The target is large ribosomal subunit protein eL18 from a Candidatus Woesearchaeota archaeon.

Target sequence: MKPKTRKTDEGLLRLIRELKKTSNKENVNIWKAVAQNLEKPTRKRANVNLYKIDKYAKDNEYIIVPGKVLGVGEISKNINIAAYKFSDSAKSKVKNKMSIQELLRKNPKGNKTRIII

Starting antibody Fv, with VH and VL each numbered sequentially: VH: DVQLQESGPSLVKPSQTLSLTCSVTGDSKTSFLWSWIRKFPGNRLEYMGFVYNDGDAGYNPSLKSRISITRDTSKNQYYLDLNSVTTEDTATYYCANWALEYWGQGTLVTVSA VL: DIVLTQSPATLSVTPGNSVSLSCRASQSIDFVLHWYQQKSHESPRLLIKYAYDRASGIPSRFSGSGSGTDFTLSINSVETEDFGMYFCQQRANLPRTFGGGTKLEIK

Modelled complex:
């Protein structure tokens, strides 16, 4: 299924460029850091279970996983999670989730945002 | 701090609906999900389910067809309804926050004819 | 459902001695295992989060260890206020499940 995978790769490249552009425009480093993590080969990108997010996140933060959120554990804190991908089990367990692109549009200055790898 | 109190009948007849209320006082802004747990005679604990402040709920599959958890956020109250009870539903019922850090004192509900 | 098996069911100990309580999961739950204490006529009290992390206000004589399927709660130098029920709980997968409990009683 090359067209579907290639379309996903093109979407990722656009996201990476948008992140770097916004980082320069808003003069904030967080988006460049997200972009650099997404540029890694797939085998090196973050795979983060919910329990790790729950352990380190603080209430009222935006959390970015520059990779895939996996479904082991639960979220007990009042947070919003942005990721490149969510596993099916993670999707069913997390109510406040979004794409990285959605977070970038909502919060371009990166206020109260933390990367978890 | 957050305080939780269960209320409702202590005796329910078989085949009826068990209905309980959890009243929350104190700083409830830190919690957005609320849980019901029960403890059977013999000390077995069972997680029953939860409700978000927006009304979405999730249930233990073992209770799925019989359980309903709802809320009234204007009253800071959360409700448990368990339909078609039997004597095997006799237990102490607790409400708690999602993280299970704050628990009510529990209320014993006996199901008998 | 993930089954948590606690052993022993009852553990008799003289105050001042140390004990270990076992919790075994039917499948891997990584580190997502919590420990609770429940004394007579009280609600459960959280002791240990994520297998290792003591909850706020919990004395250092309580410690947790293990990962995957085998977990241990250790109480070093048991005090008289420690007698009661101890439960493990997993939150790795839905539904949340508890172990059957270990009763810690005076010898």
């Amino acid at each position: 299924m090359k067209p579907k995978t290639r379309k996903t790769d093109e979407g990722l490249l656009r996201l990476i460029r948008e992140l770097k552009k916004t980082s320069n425009k808003e003069n904030v480093n967080i988006w460049k850091a997200v972009a650099q993590n997404l540029e890694k080969p797939t085998r090196k990108r973050a795979n983060v279970n919910l329990y790790k997010i729950d352990k380190y996140a603080k209430d009222n933060e935006y959390i970015i996983v520059p990779g895939k959120v996996l479904g082991v554990g639960e979220i007990s804190k009042n947070i919003n999670i942005a990721a490149y991908k969510f596993s099916d089990s993670a999707k069913s367990k997390v109510k406040n989730k979004m794409s990285i692109q959605e977070l970038l549009r909502k919060n371009p200055k990166g206020n109260k945002t933390r990367i978890i790898i | 701090d957050v305080q939780l109190q269960e209320s409702g009948p202590s005796l329910v007849k078989p085949s009826q609906t068990l209905s309980l209320t959890c009243s929350v006082t104190g700083d409830s802004k830190t919690s957005f999900l609320w849980s019901w747990i029960r403890k059977f005679p013999g000390n077995r604990l069972e997680y029953m389910g939860f409700v978000y402040n927006d009304g979405d709920a999730g249930y233990n599959p073992s209770l799925k067809s019989r359980i309903s958890i709802t809320r009234d956020t204007s009253k800071n109250q959360y409700y448990l309804d368990l339909n078609s009870v039997t004597t095997e539903d006799t237990a102490t019922y607790y409400c708690a926050n999602w993280a299970l850090e704050y628990w009510g004192q529990g209320t014993l509900v006996t199901v008998s004819a | 459902d993930i089954v948590l098996t606690q052993s022993p069911a009852t553990l008799s100990v003289t105050p001042g001695n140390s004990v270990s309580l076992s919790c075994r999961a039917s499948q891997s739950i990584d580190f997502v295992l919590h420990w609770y204490q429940q004394k007579s006529h009280e609600s459960p009290r959280l002791l240990i989060k994520y297998a290792y992390d003591r909850a706020s206000g919990i004395p250092s004589r309580f410690s947790g260890s293990g990962s995957g399927t085998d977990f241990t709660l250790s109480i070093n130098s048991v005090e008289t206020e420690d007698f009661g029920m101890y439960f493990c709980q997993q939150r790795a997968n839905l539904p949340r499940t508890f172990g059957g409990g270990t009763k810690l009683e005076i010898k």

All structures and binding effects described here are computed predictions, not experimental observations.

## Candidate 1: VH 31

Swapping VH serine 31 to asparagine leaves the ranking about level. Neither small polar side chain makes a lasting contact with the target, and although VL Tyr50 now leans on target Lys55, the starting design remains the reference.

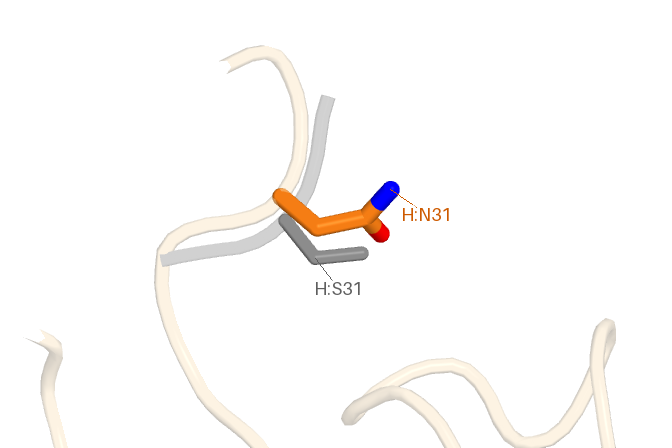
VH serine 31 to asparagine, with the old side chain gray and the new one orange; target residues, blue in these close-ups, are too distant to appear. In every panel, a dashed line is a polar contact in that particular model; some don't hold up in repeat predictions, and the text doesn't count them.

## Candidate 2: VL 92

VL alanine 92 to proline is predicted to impair binding severely. The backbone of Ala92 hydrogen-bonds to target Gly73 and Lys93, whereas the proline variant cannot be placed reliably. Proline lacks an amide hydrogen and restricts the backbone, which probably disrupts this pairing.

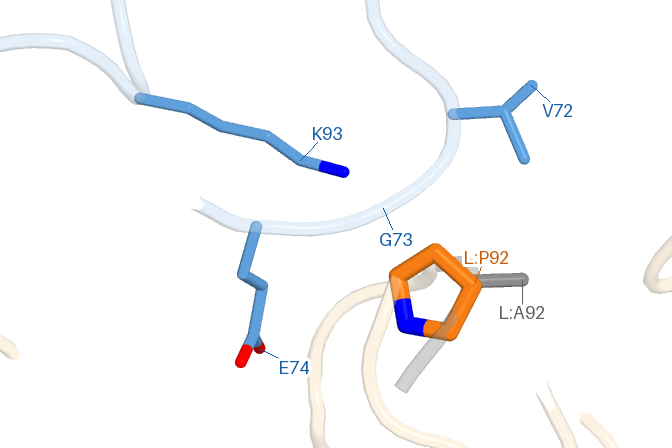
VL alanine 92 to proline, overlaid on the earlier pose beside target Val72, Gly73, Glu74 and Lys93.

## Candidate 3: VH 29 and VL 92

With VH lysine 29 to isoleucine and VL alanine 92 to phenylalanine, the design ranks better and becomes the reference. Phe92 loses the bond to target Lys93 but keeps the backbone bond to Gly73 and lays its ring against Tyr51 and Val72. Neither residue at VH 29 engages the target, so this new hydrophobic contact is the likelier cause, though the swaps are not tested separately.

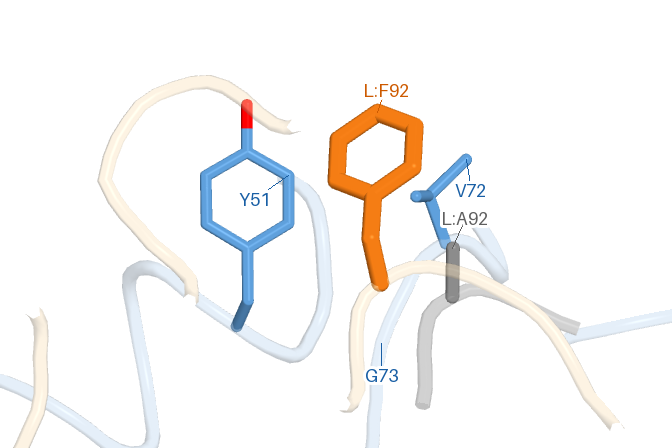
VL alanine 92 to phenylalanine, with target Tyr51, Val72 and Gly73.

## Candidate 4: VH 98

VH tryptophan 98 to asparagine is predicted to boost binding and is carried forward. The tryptophan rests on target Glu74 and Ser76 and hydrogen-bonds to the Ile75 backbone; asparagine touches only Ser76. Meanwhile, the backbones of VH Thr30 and Ser31 gain hydrogen bonds to target Asn78 and Asn60, and VH Phe32 meets Asp59. Removing the bulky ring may let this neighboring loop settle against the target.

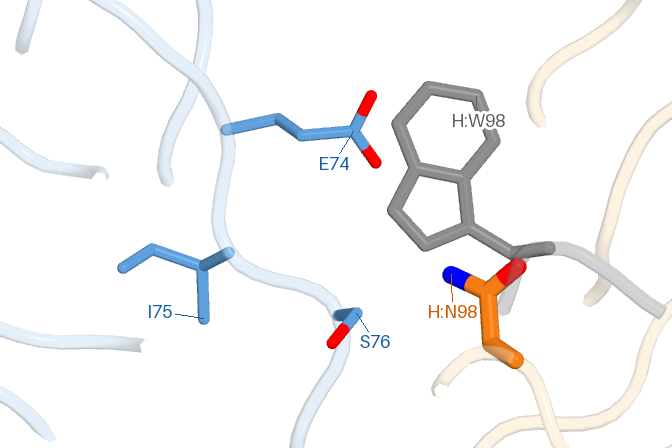
VH tryptophan 98 to asparagine, with target Glu74, Ile75 and Ser76.

## Candidate 5: VL 31 and VL 50

Combining VL phenylalanine 31 to isoleucine with VL tyrosine 50 to serine ranks far worse. Ile31 still contacts target Tyr51, but Ser50 only grazes Lys55 and lacks the tyrosine's hydrogen bond to Asp54. VL Asp30 also loses its bond to target Tyr51. Serine seems too short to reach this helix, although either swap could contribute.

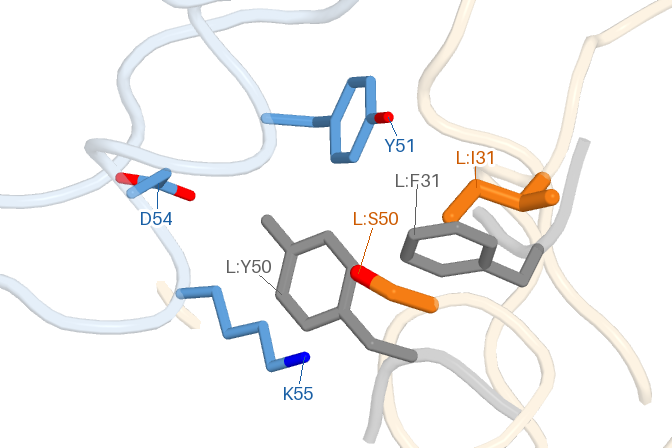
VL tyrosine 50 to serine and phenylalanine 31 to isoleucine, with target Tyr51, Asp54 and Lys55.

## Candidate 6: VL 32

The swap of VL valine 32 to methionine is predicted to diminish binding sharply. Valine touches target Tyr51, and methionine extends to Val72 and Gly73 as well. Yet VL Asp30 loses its hydrogen bond to target Tyr51, VL Arg96 its packing on Glu74, and VH Asn98 its contact with Ser76. The longer side chain may be wedging the surfaces apart.

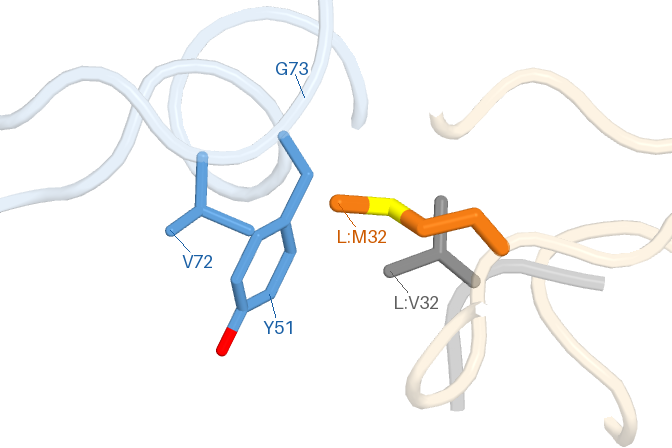
VL valine 32 to methionine, with target Tyr51, Val72 and Gly73.

## Candidate 7: VL 31

Changing VL phenylalanine 31 to tyrosine gives a design that is superior by the score and takes over as the reference. Tyr31 keeps the contact with target Tyr51 and adds Lys55, while VL Asp30 regains its packing against target Tyr51. A ring with a polar tip plausibly suits a surface that mixes aromatic and charged groups, though no hydrogen bond from the new hydroxyl is seen.

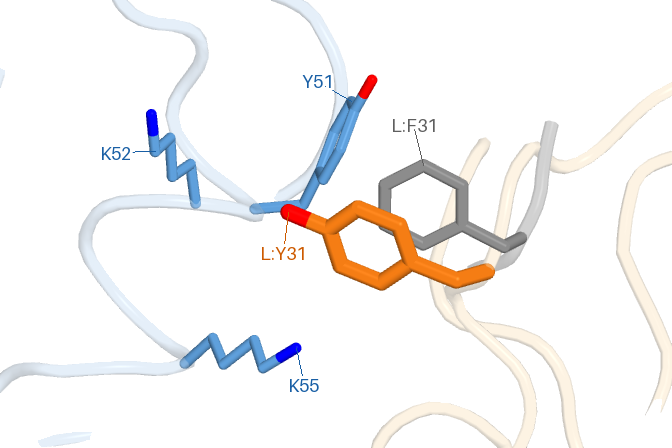
VL phenylalanine 31 to tyrosine, with target Tyr51, Lys52 and Lys55.

## Candidate 8: VL 93

VL asparagine 93 to lysine makes little difference to predicted binding, so the reference stands. Neither residue holds a contact with the target, and the added charge apparently finds no partner.

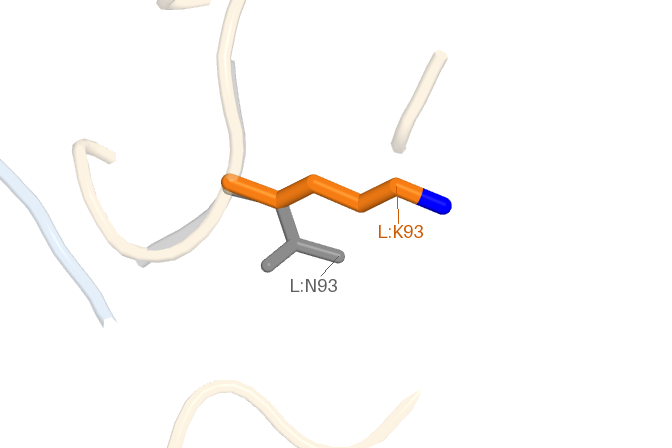
VL asparagine 93 to lysine, with no target residue near enough to show.

## Candidate 9: VH 54

After VH aspartate 54 to glutamate, the design ranks about the same and is not adopted. Glu54 still lies against target Lys95 but no longer forms a salt bridge. VH Asp56 pairs with the same lysine, which may make the loss tolerable.

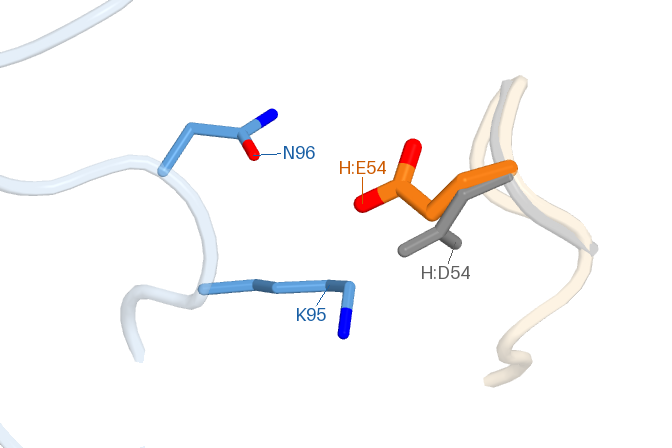
VH aspartate 54 to glutamate, with target Lys95 and Asn96.

## Candidate 10: VL 50

With VL tyrosine 50 to proline, the design is predicted to bind much worse. Tyr50 hydrogen-bonds to target Asp54 and the Lys55 backbone and also packs against Lys55, while the variant yields no trustworthy binding mode. Like serine earlier, proline lacks the ring and far-reaching hydroxyl, and it may also distort the loop.

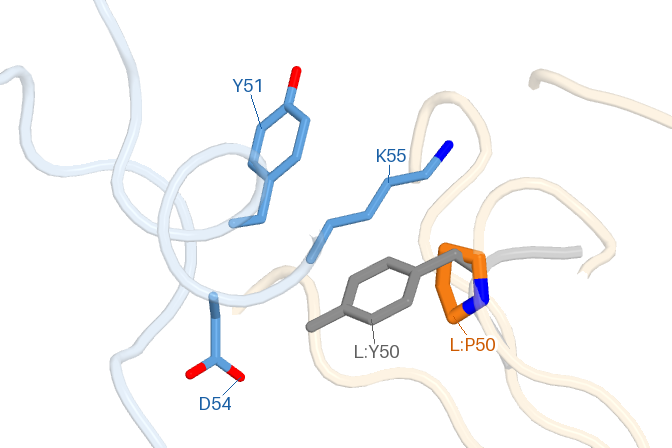
VL tyrosine 50 to proline, overlaid on the earlier pose beside target Tyr51, Asp54 and Lys55.

## Candidate 11: VH 32 and VH 56

VH phenylalanine 32 to glutamate, together with VH aspartate 56 to tyrosine, is greatly inferior by the score. Phe32's contact with target Asp59 and Asp56's salt bridge to Lys95 both vanish, and neither replacement finds a partner. The binder shifts, losing the backbone bonds from VH Thr30 and Ser31. Repulsion between Glu32 and target Asp59 could be responsible, as could the missing charge beside Lys95.

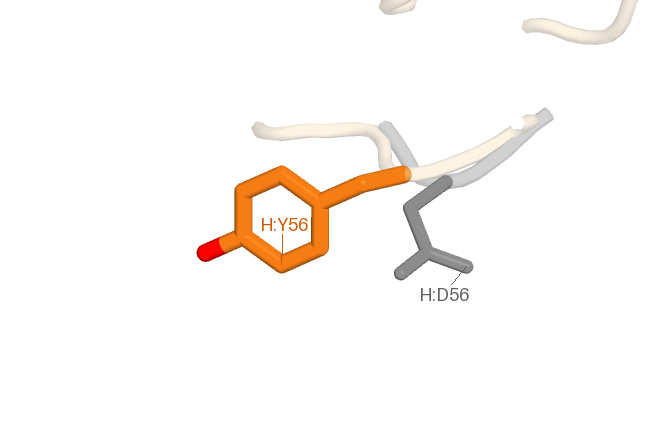
VH aspartate 56 to tyrosine, with the old binder overlaid on the new pose and no target residue within range.

## Candidate 12: VL 31 and VL 92

Reverting VL tyrosine 31 to phenylalanine and VL phenylalanine 92 to alanine is predicted to impair binding heavily. Ala92 retains the backbone bond to target Gly73 but gives up Tyr51 and Val72, and Phe31 makes no lasting contact. Since Phe31 does reach target Tyr51 when Phe92 is present, the two positions may support each other.

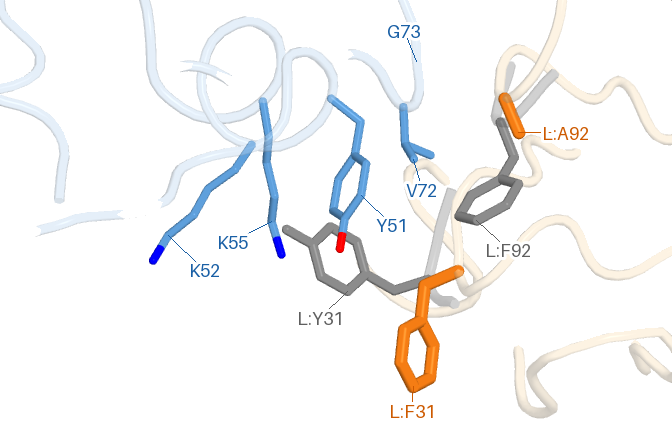
VL phenylalanine 92 to alanine and tyrosine 31 to phenylalanine, with target Tyr51, Lys52, Lys55, Val72 and Gly73.

## Candidate 13: VL 31 and VL 96

The pairing of VL tyrosine 31 to phenylalanine and VL arginine 96 to proline ranks worse. Phe31 keeps contact with target Tyr51 and Lys55, but Pro96 merely brushes Glu74, and VL Phe92 loses its backbone bond to Gly73. VL Arg91 takes over Arg96's salt bridge to target Glu74, perhaps softening the loss. Phe31 alone already ranks below Tyr31, so the proline's share is uncertain.

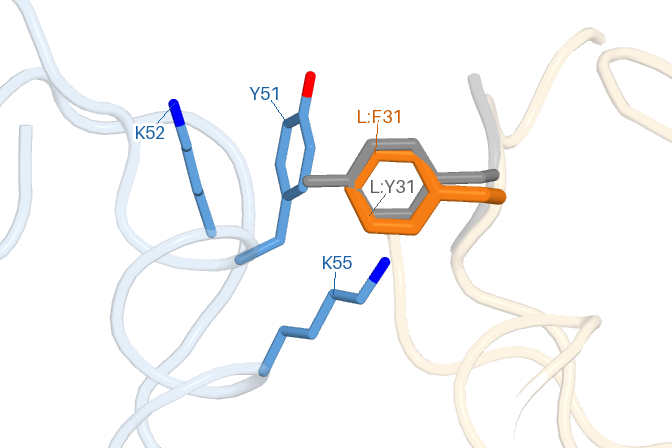
VL tyrosine 31 to phenylalanine, with target Tyr51, Lys52 and Lys55.

## Candidate 14: VL 92

VL phenylalanine 92 to isoleucine is on a par with the reference, which is retained. Ile92 preserves the packing on target Tyr51 and Val72 and the backbone bond to Gly73. The site appears to accept hydrophobic bulk whether or not it is aromatic.

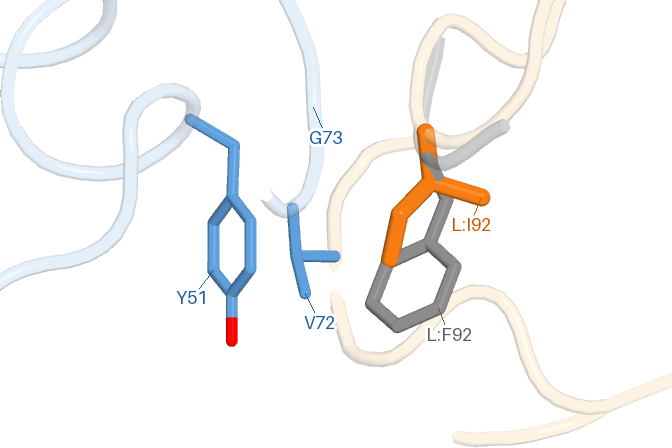
VL phenylalanine 92 to isoleucine, with target Tyr51, Val72 and Gly73.

## Candidate 15: VH 56

Predicted binding is essentially unchanged by VH aspartate 56 to glutamate, and the reference stays. Both acids lie against target Lys95 and form a salt bridge, the flexible lysine presumably accommodating the extra length.

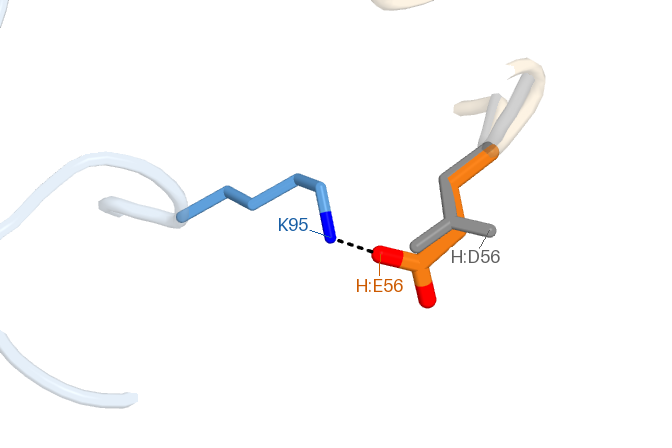
VH aspartate 56 to glutamate, with target Lys95.

## The resulting design

The best design is candidate 7, which carries VH Ile29 and Asn98 with VL Tyr31 and Phe92. It ranks far better than the start, and its interface is predicted with confidence.

Final sequence: VH: DVQLQESGPSLVKPSQTLSLTCSVTGDSITSFLWSWIRKFPGNRLEYMGFVYNDGDAGYNPSLKSRISITRDTSKNQYYLDLNSVTTEDTATYYCANNALEYWGQGTLVTVSA VL: DIVLTQSPATLSVTPGNSVSLSCRASQSIDYVLHWYQQKSHESPRLLIKYAYDRASGIPSRFSGSGSGTDFTLSINSVETEDFGMYFCQQRFNLPRTFGGGTKLEIK

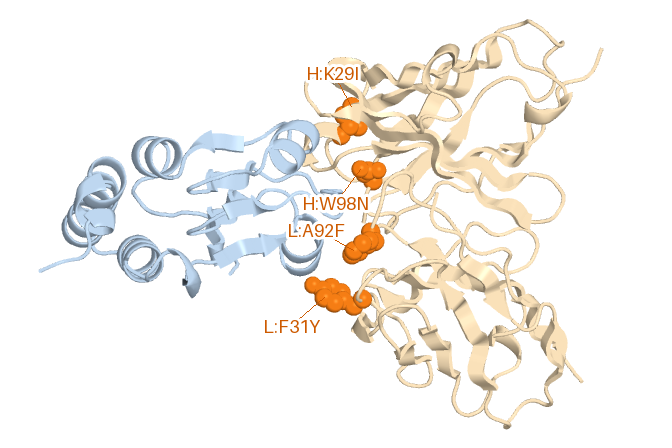
The final complex, with the target pale blue, the binder pale orange and the side chains that differ from the start as orange spheres.

## What the target wants

Around target Tyr51, Asp54 and Lys55, the predictions favor tyrosines at VL 31 and VL 50, whose rings pack against the helix, with Tyr50 also supplying hydrogen bonds. Beside them, they favor a compact valine at VL 32 and a large hydrophobic residue at VL 92, either phenylalanine or isoleucine, that covers target Tyr51 and Val72 while its backbone pairs with Gly73.

The favored designs meet the target's charges with opposite ones: VL Arg96 at Glu74, and VH acids 54 and 56 at Lys95, where either can be aspartate or glutamate when changed singly. At VH 98, asparagine is preferred to tryptophan, apparently helping the backbone of VH 30 and 31 reach target Asn78 and Asn60.

The predictions argue against proline at VL 50 or 92 and methionine at VL 32. Less certainly, because these swaps come in pairs, they also disfavor small residues at VL 50 or 92, proline at VL 96, and an acid at VH 32 combined with loss of the acid at VH 56.